# Side-chain changes in a minibinder against a bacterial cupin domain-containing protein

The target was a bacterial cupin domain-containing protein.

Target sequence: SGADRISHPHPPGSVEHIIVTQGRARVGLTSAPEELGEGDYICYPADQEHVFQALEPDTQALLIAEQN

Starting binder sequence: SIKEIPVTNEDGDDRLKDITAYQQDGVITVTFAEGVSVRSARLVDGRIIEILDAYDYDLDEPFWVLIVVDANGNITVRELSEEELQ

All structures and effects on binding were computed from predictions of the interface, and none was measured.

## L16N + V36M

The first mutant changed two binder loop residues: Leu16, which had no consistent target contact, and Val36, which grazed target Glu66 and Gln67. The predicted interaction was weakened, so the starting design remained the parent. The mutant could not be placed reliably on the target, and the sparse original contacts did not explain the loss.

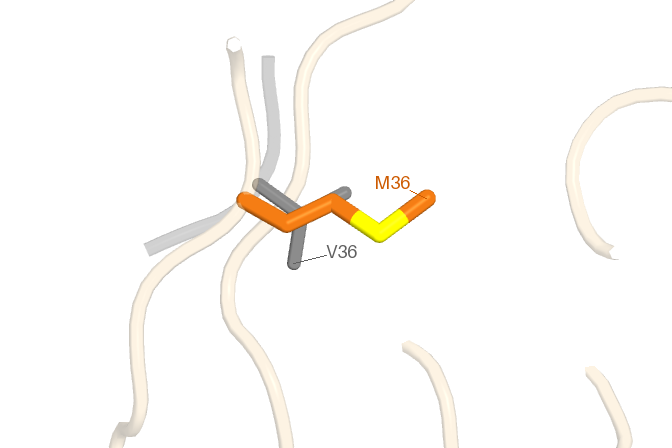
V36M is shown with the old side chain gray and the new one orange; target residues, blue in the close-ups, are here too distant to be drawn. Each close-up shows one of several predicted models, with close polar atoms joined by dashes; the text counts only contacts that most of the models share.

## T31S + V36K

Binder Thr31, in strand 2, lightly touched target Ala65 and Gln67, and was changed together with Val36. The pair seemed not to matter for predicted binding and was not kept. Ser31 rested against target Gln67 and binder Phe32 gained a backbone hydrogen bond to it, while Lys36 only brushed target Glu66. Binder Ile48 exchanged target Thr21 for Ile19, so contacts apparently rearranged without net benefit.

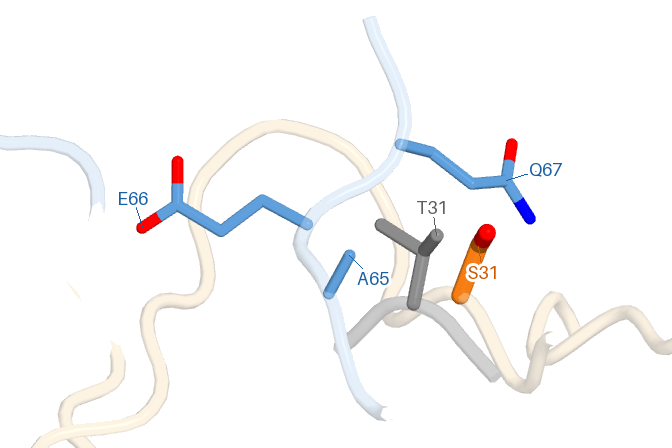
T31S is shown with target Ala65, Glu66 and Gln67.

## V27E

Binder Val27, in strand 2, lay against target Phe52 and Ala61. The binder with V27E was predicted to underperform the parent by a wide margin, and its placement was uncertain. Burying a carboxylate against this nonpolar patch probably carried a high desolvation cost.

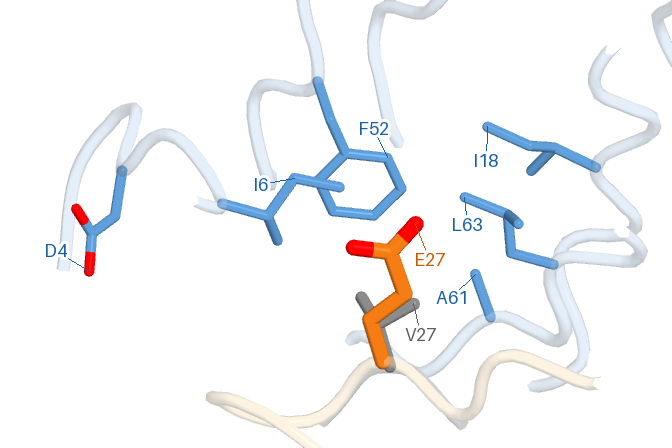
V27E is shown with target residues including Ile18, Phe52 and Ala61.

## R39F + R42V

In binder strand 3, Arg39 skimmed target His17 and Tyr41, and Arg42 skimmed target Ile19. Replacing both with hydrophobic residues severely compromised predicted affinity. No reliable binding arrangement emerged, and such marginal contacts neither explained the loss nor showed which change caused it.

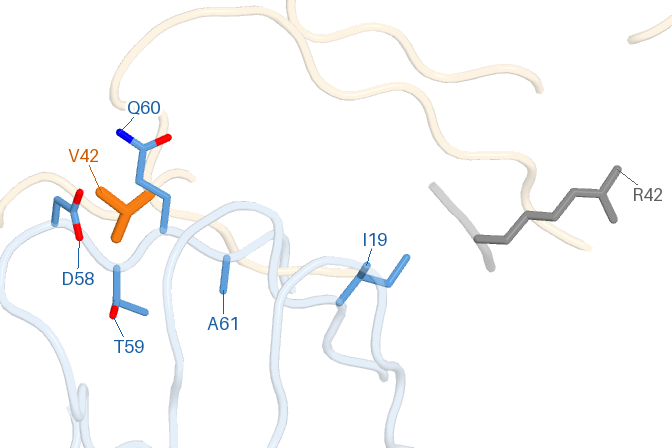
R42V is shown with target residues including Ile19, Thr59 and Gln60, with the mutant overlaid on the parent's pose.

## T29W

Binder Thr29, in strand 2, made only glancing contact with target Leu63. T29W was expected to weaken the complex, which could no longer be modelled confidently. The flanking binder residues, Ile28 and Val30, had paired their backbones with the target strand, and a bulky indole may have disturbed that pairing.

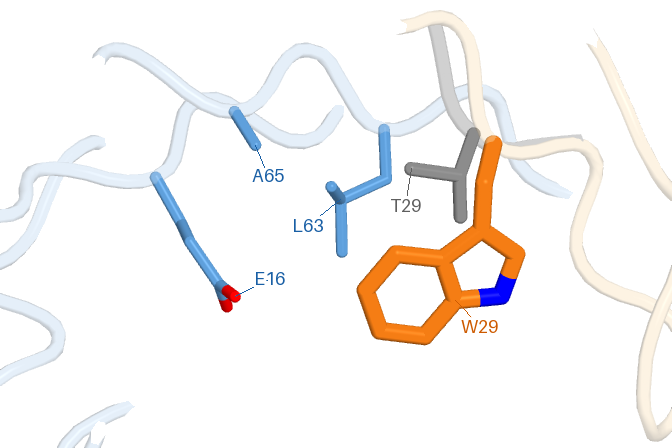
T29W is shown with target Glu16, Leu63 and Ala65.

## F32R

Phe32, in the binder loop after strand 2, leaned on target Ile64. Here F32R lowered computed binding and left the binder's position unresolved. A charged guanidinium group was probably a poor partner for the nonpolar isoleucine.

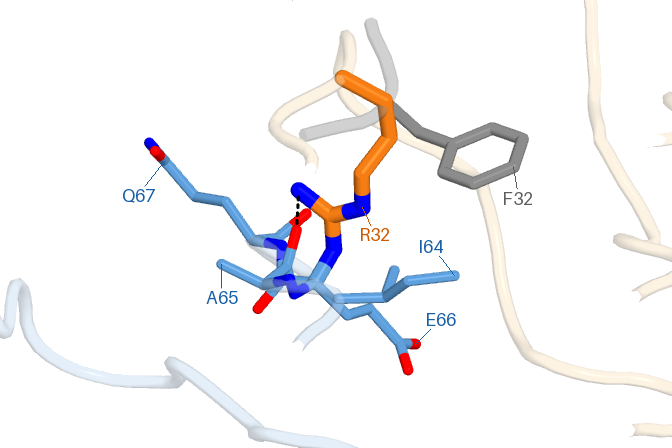
F32R is shown with target Ile64, Ala65, Glu66 and Gln67.

## G26L

Gly26, in the binder loop before strand 2, shared a backbone hydrogen bond with target Ala61. In the G26L mutant, the modelled interaction was weakened, and no dependable pose was found. Glycine is small and adopts backbone angles unfavorable to leucine, either of which may have let this loop approach the target.

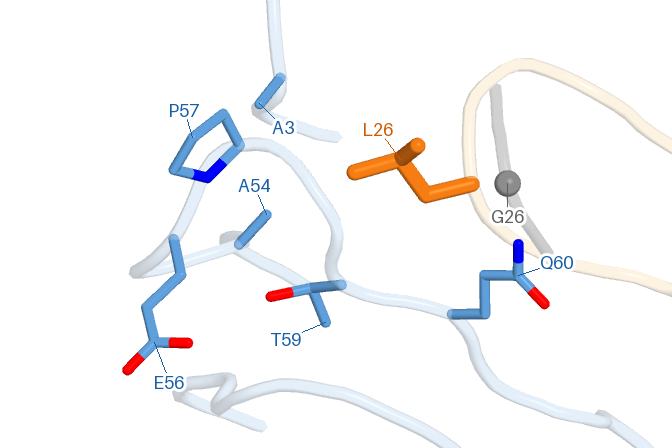
G26L is shown with target residues including Ala3, Thr59 and Gln60.

## V27Y + V36K

This mutant changed binder Val27, seated against target Phe52 and Ala61, along with the peripheral Val36. The pair seemed to hurt predicted binding badly, leaving no trustworthy placement. Because V36K had appeared in a neutral pair, tyrosine was the likelier cause, perhaps being too large for the space that valine filled.

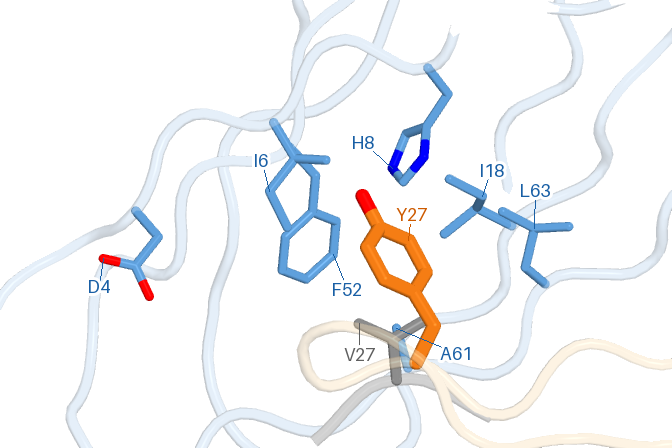
V27Y is shown with target residues including Ile6, Phe52 and Ala61.

## L52P

Binder Leu52, in strand 4, made hydrophobic contact with target Ile64. The binder with L52P was predicted to fall far short of the parent and could not be positioned confidently. Proline lacks an amide hydrogen and restricts the backbone, so it may have disrupted the binder's sheet as well as this contact.

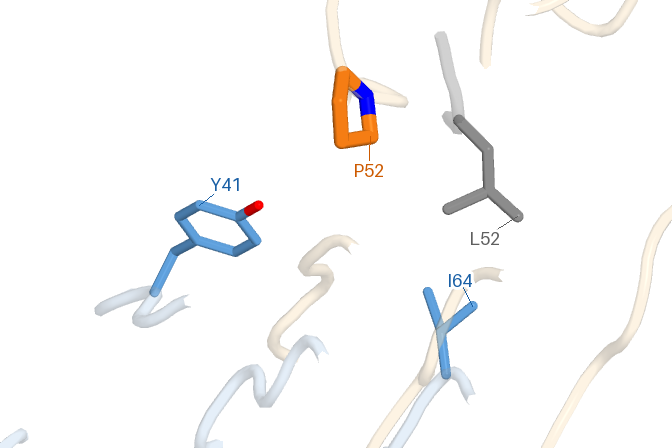
L52P is shown with target Tyr41 and Ile64, with the mutant overlaid on the parent's pose.

## E50V

Binder Glu50, also in strand 4, just reached target Ile19 and Leu62. The E50V change boosted predicted affinity, and this mutant replaced the starting design as the parent. Val50 settled against target Ile64, and binder Leu43 gained contact with target Thr21. Valine probably helped by removing a charge beside a hydrophobic surface, and its branched side chain also suits a strand.

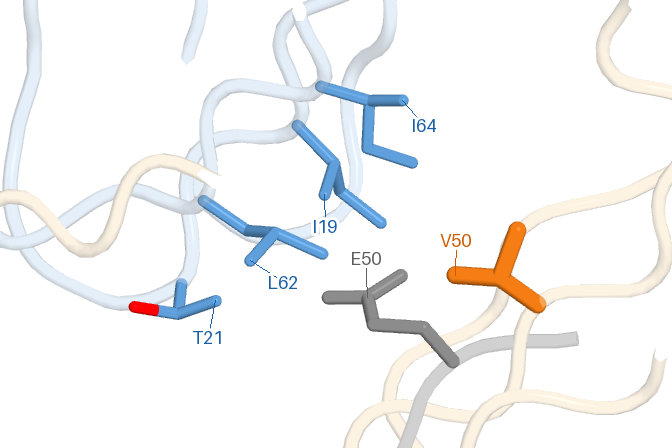
E50V is shown with target Ile19, Thr21, Leu62 and Ile64.

## A41M

Binder Ala41, in strand 3, scarcely reached target Ile19. A41M was expected to strengthen the complex greatly and was carried forward. Met41 spread across target His17, Ile19, Tyr41, Leu62 and Ile64. Its long, flexible, nonpolar side chain apparently filled space over the target sheet that alanine had left empty.

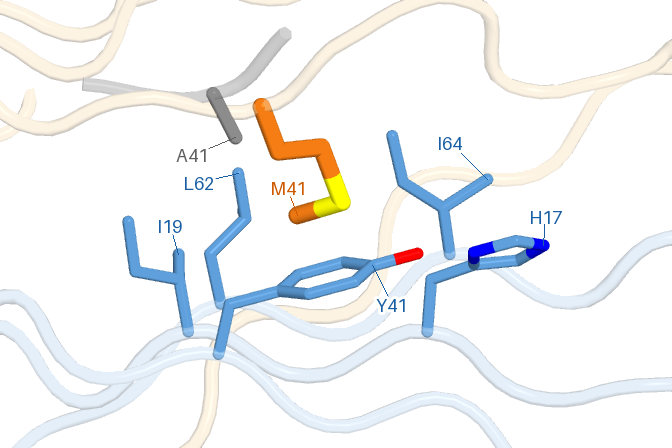
A41M is shown with target His17, Ile19, Tyr41, Leu62 and Ile64.

## M41Q

Binder Met41, which now covered that patch, was changed to glutamine. Here M41Q sharply lowered computed binding, so methionine stayed. Gln41 retained only target Ile19 and Tyr41, and the binder shifted. Its Val30 and Phe32 gained backbone hydrogen bonds with target Ala65, but its Val38 lost target Ile64, and its Leu43 lost target Thr21 and Gly39. As glutamine and methionine are similar in length, the polar amide was the likely problem.

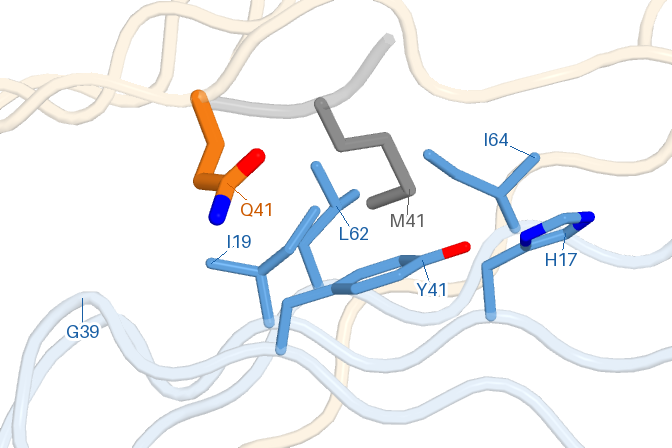
M41Q is shown with target His17, Ile19, Gly39, Tyr41, Leu62 and Ile64.

## F32L + V36M

In the current parent, binder Phe32 no longer made steady contact, and Val36 brushed target Glu66 and Asn68. Changing both seemed to help predicted binding, and the mutant became the parent.

Leu32 nestled against target Ile64 and Glu66, with backbone hydrogen bonds to target Ala65 and Gln67. Binder Val30 gained contact with target Ile64 and a backbone bond to Ala65, and binder Thr31 met target Gln67, although binder Val50 lost its contact with Ile64. Met36 merely grazed target Glu66. These contacts suggested that leucine let the strand pairing extend, but neither change was tested alone.

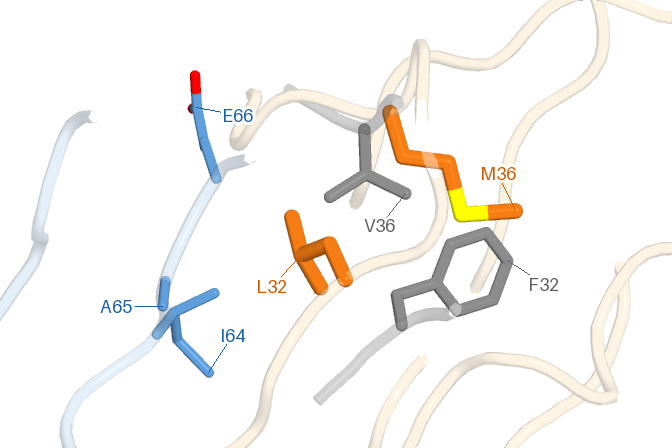
F32L + V36M is shown with target Ile64, Ala65 and Glu66.

## E34L + M41A

Binder Glu34, in a loop, lightly touched target Gln67, while binder Met41 covered the patch around target Ile19. The binder with both changes was predicted to roughly match the parent, which was retained. Leu34 lay against target Gln67, Ala41 contacted only target Ile19, and binder Val50 regained target Ile64. These gains may have offset the loss of methionine, or methionine may have mattered less in this parent.

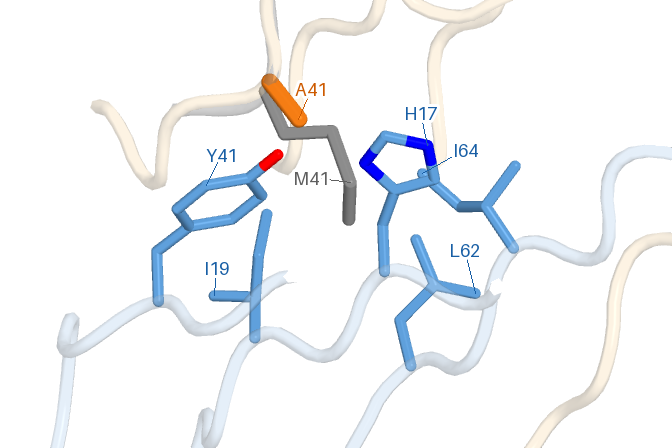
M41A is shown with target His17, Ile19, Tyr41, Leu62 and Ile64.

## L32N + S37E

Binder Leu32 engaged the target from Ile64 to Gln67, and Ser37, in binder strand 3, skimmed target Glu66. The double change compromised predicted affinity and was dropped. Asn32 kept only faint contacts and lost the backbone hydrogen bonds, while Glu37 pressed against the like-charged target Glu66. Lost packing and charge repulsion could both have contributed.

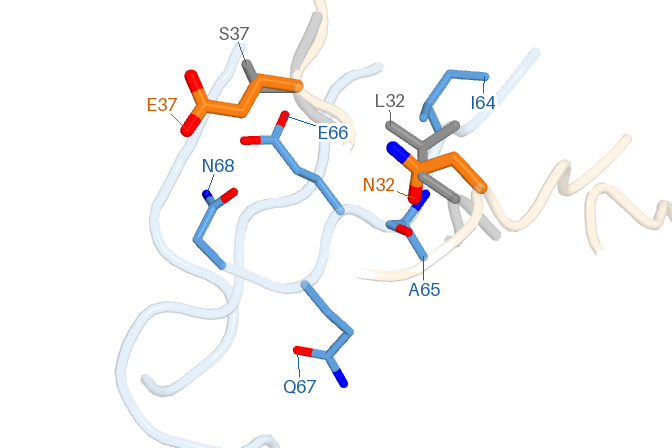
L32N + S37E is shown with target Ile64 through Asn68.

## T31V + L32Y

Binder Thr31 rested on target Gln67, and binder Leu32 on target Ile64 and Glu66. With both changed, the predicted interaction was weakened, and the parent stood. Val31 still met Gln67, and Tyr32 both contacted the target from Ile64 to Glu66 and formed backbone bonds with Ala65 and Gln67. Binder Gly35 gained a hydrogen bond to target Glu66, but binder Val38 lost its own, along with its contact with target Ile64. The larger ring may have displaced Val38, though the two changes were not separated.

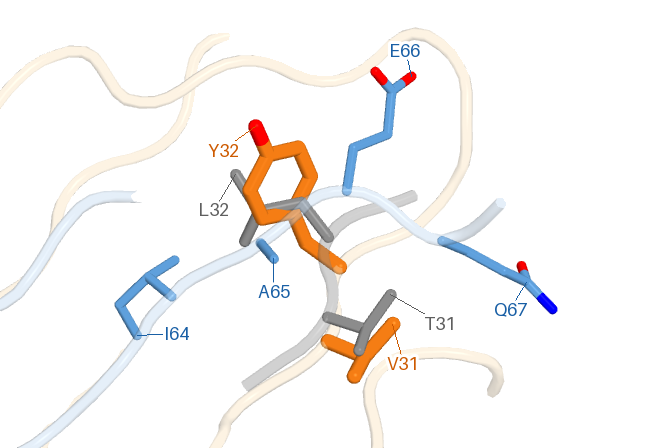
T31V + L32Y is shown with target Ile64, Ala65, Glu66 and Gln67.

## T31N

Binder Thr31, lying against target Gln67, was changed on its own. T31N was expected to leave the complex about as strong as before and was not adopted. Asn31 only brushed target Ala65 and Gln67, suggesting that the threonine's contact contributed little.

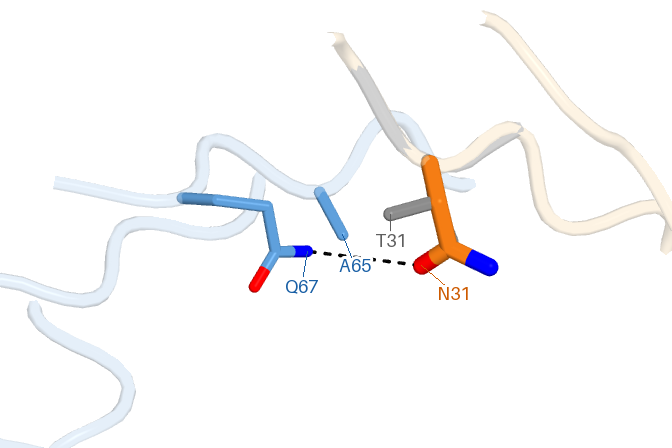
T31N is shown with target Ala65 and Gln67.

## F32L + V36M + A41M + E50V

The best design carried these four changes. Its predicted binding was far better than that of the starting design, and its interface was modelled with confidence.

Final binder sequence: SIKEIPVTNEDGDDRLKDITAYQQDGVITVTLAEGMSVRSMRLVDGRIIVILDAYDYDLDEPFWVLIVVDANGNITVRELSEEELQ

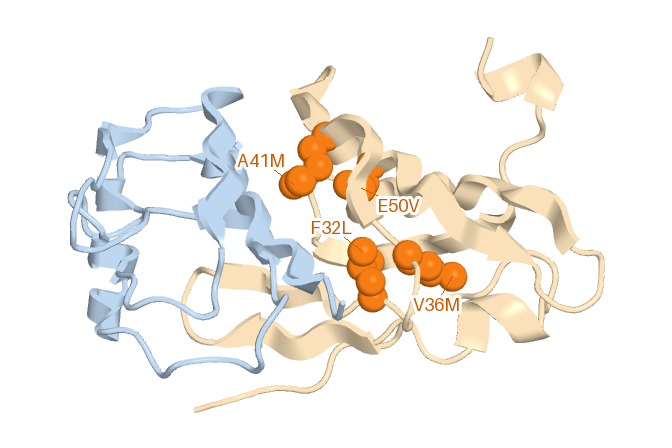
The final complex is shown with the target pale blue, the binder pale orange and the side chains that differ from the start as orange spheres.

The predictions favored a binder whose Gly26, Ile28, Val30 and Leu32 paired their backbones with target Ala61, Leu63 and Ala65. Along this edge they preferred glycine at binder position 26, a compact nonpolar residue at 27 facing target Phe52, and probably leucine at 32. Position 31 tolerated other small polar residues.

Over the target sheet around Ile19, Leu62 and Ile64, they favored hydrophobic cover, supplied by binder Val38, Met41, Leu43, Ile48 and Val69. Methionine at 41 gave the largest predicted gain, although alanine sufficed in a later parent alongside E34L, and valine was preferred to glutamate at 50.

The predictions disfavored glutamate at binder position 27, arginine at 32, glutamine at 41, bulky residues at 26 and 29, and proline at 52. Paired changes argued, less certainly, against tyrosine at 27, asparagine or tyrosine at 32, an acidic residue at 37 beside target Glu66, and replacing both Arg39 and Arg42 with hydrophobic residues.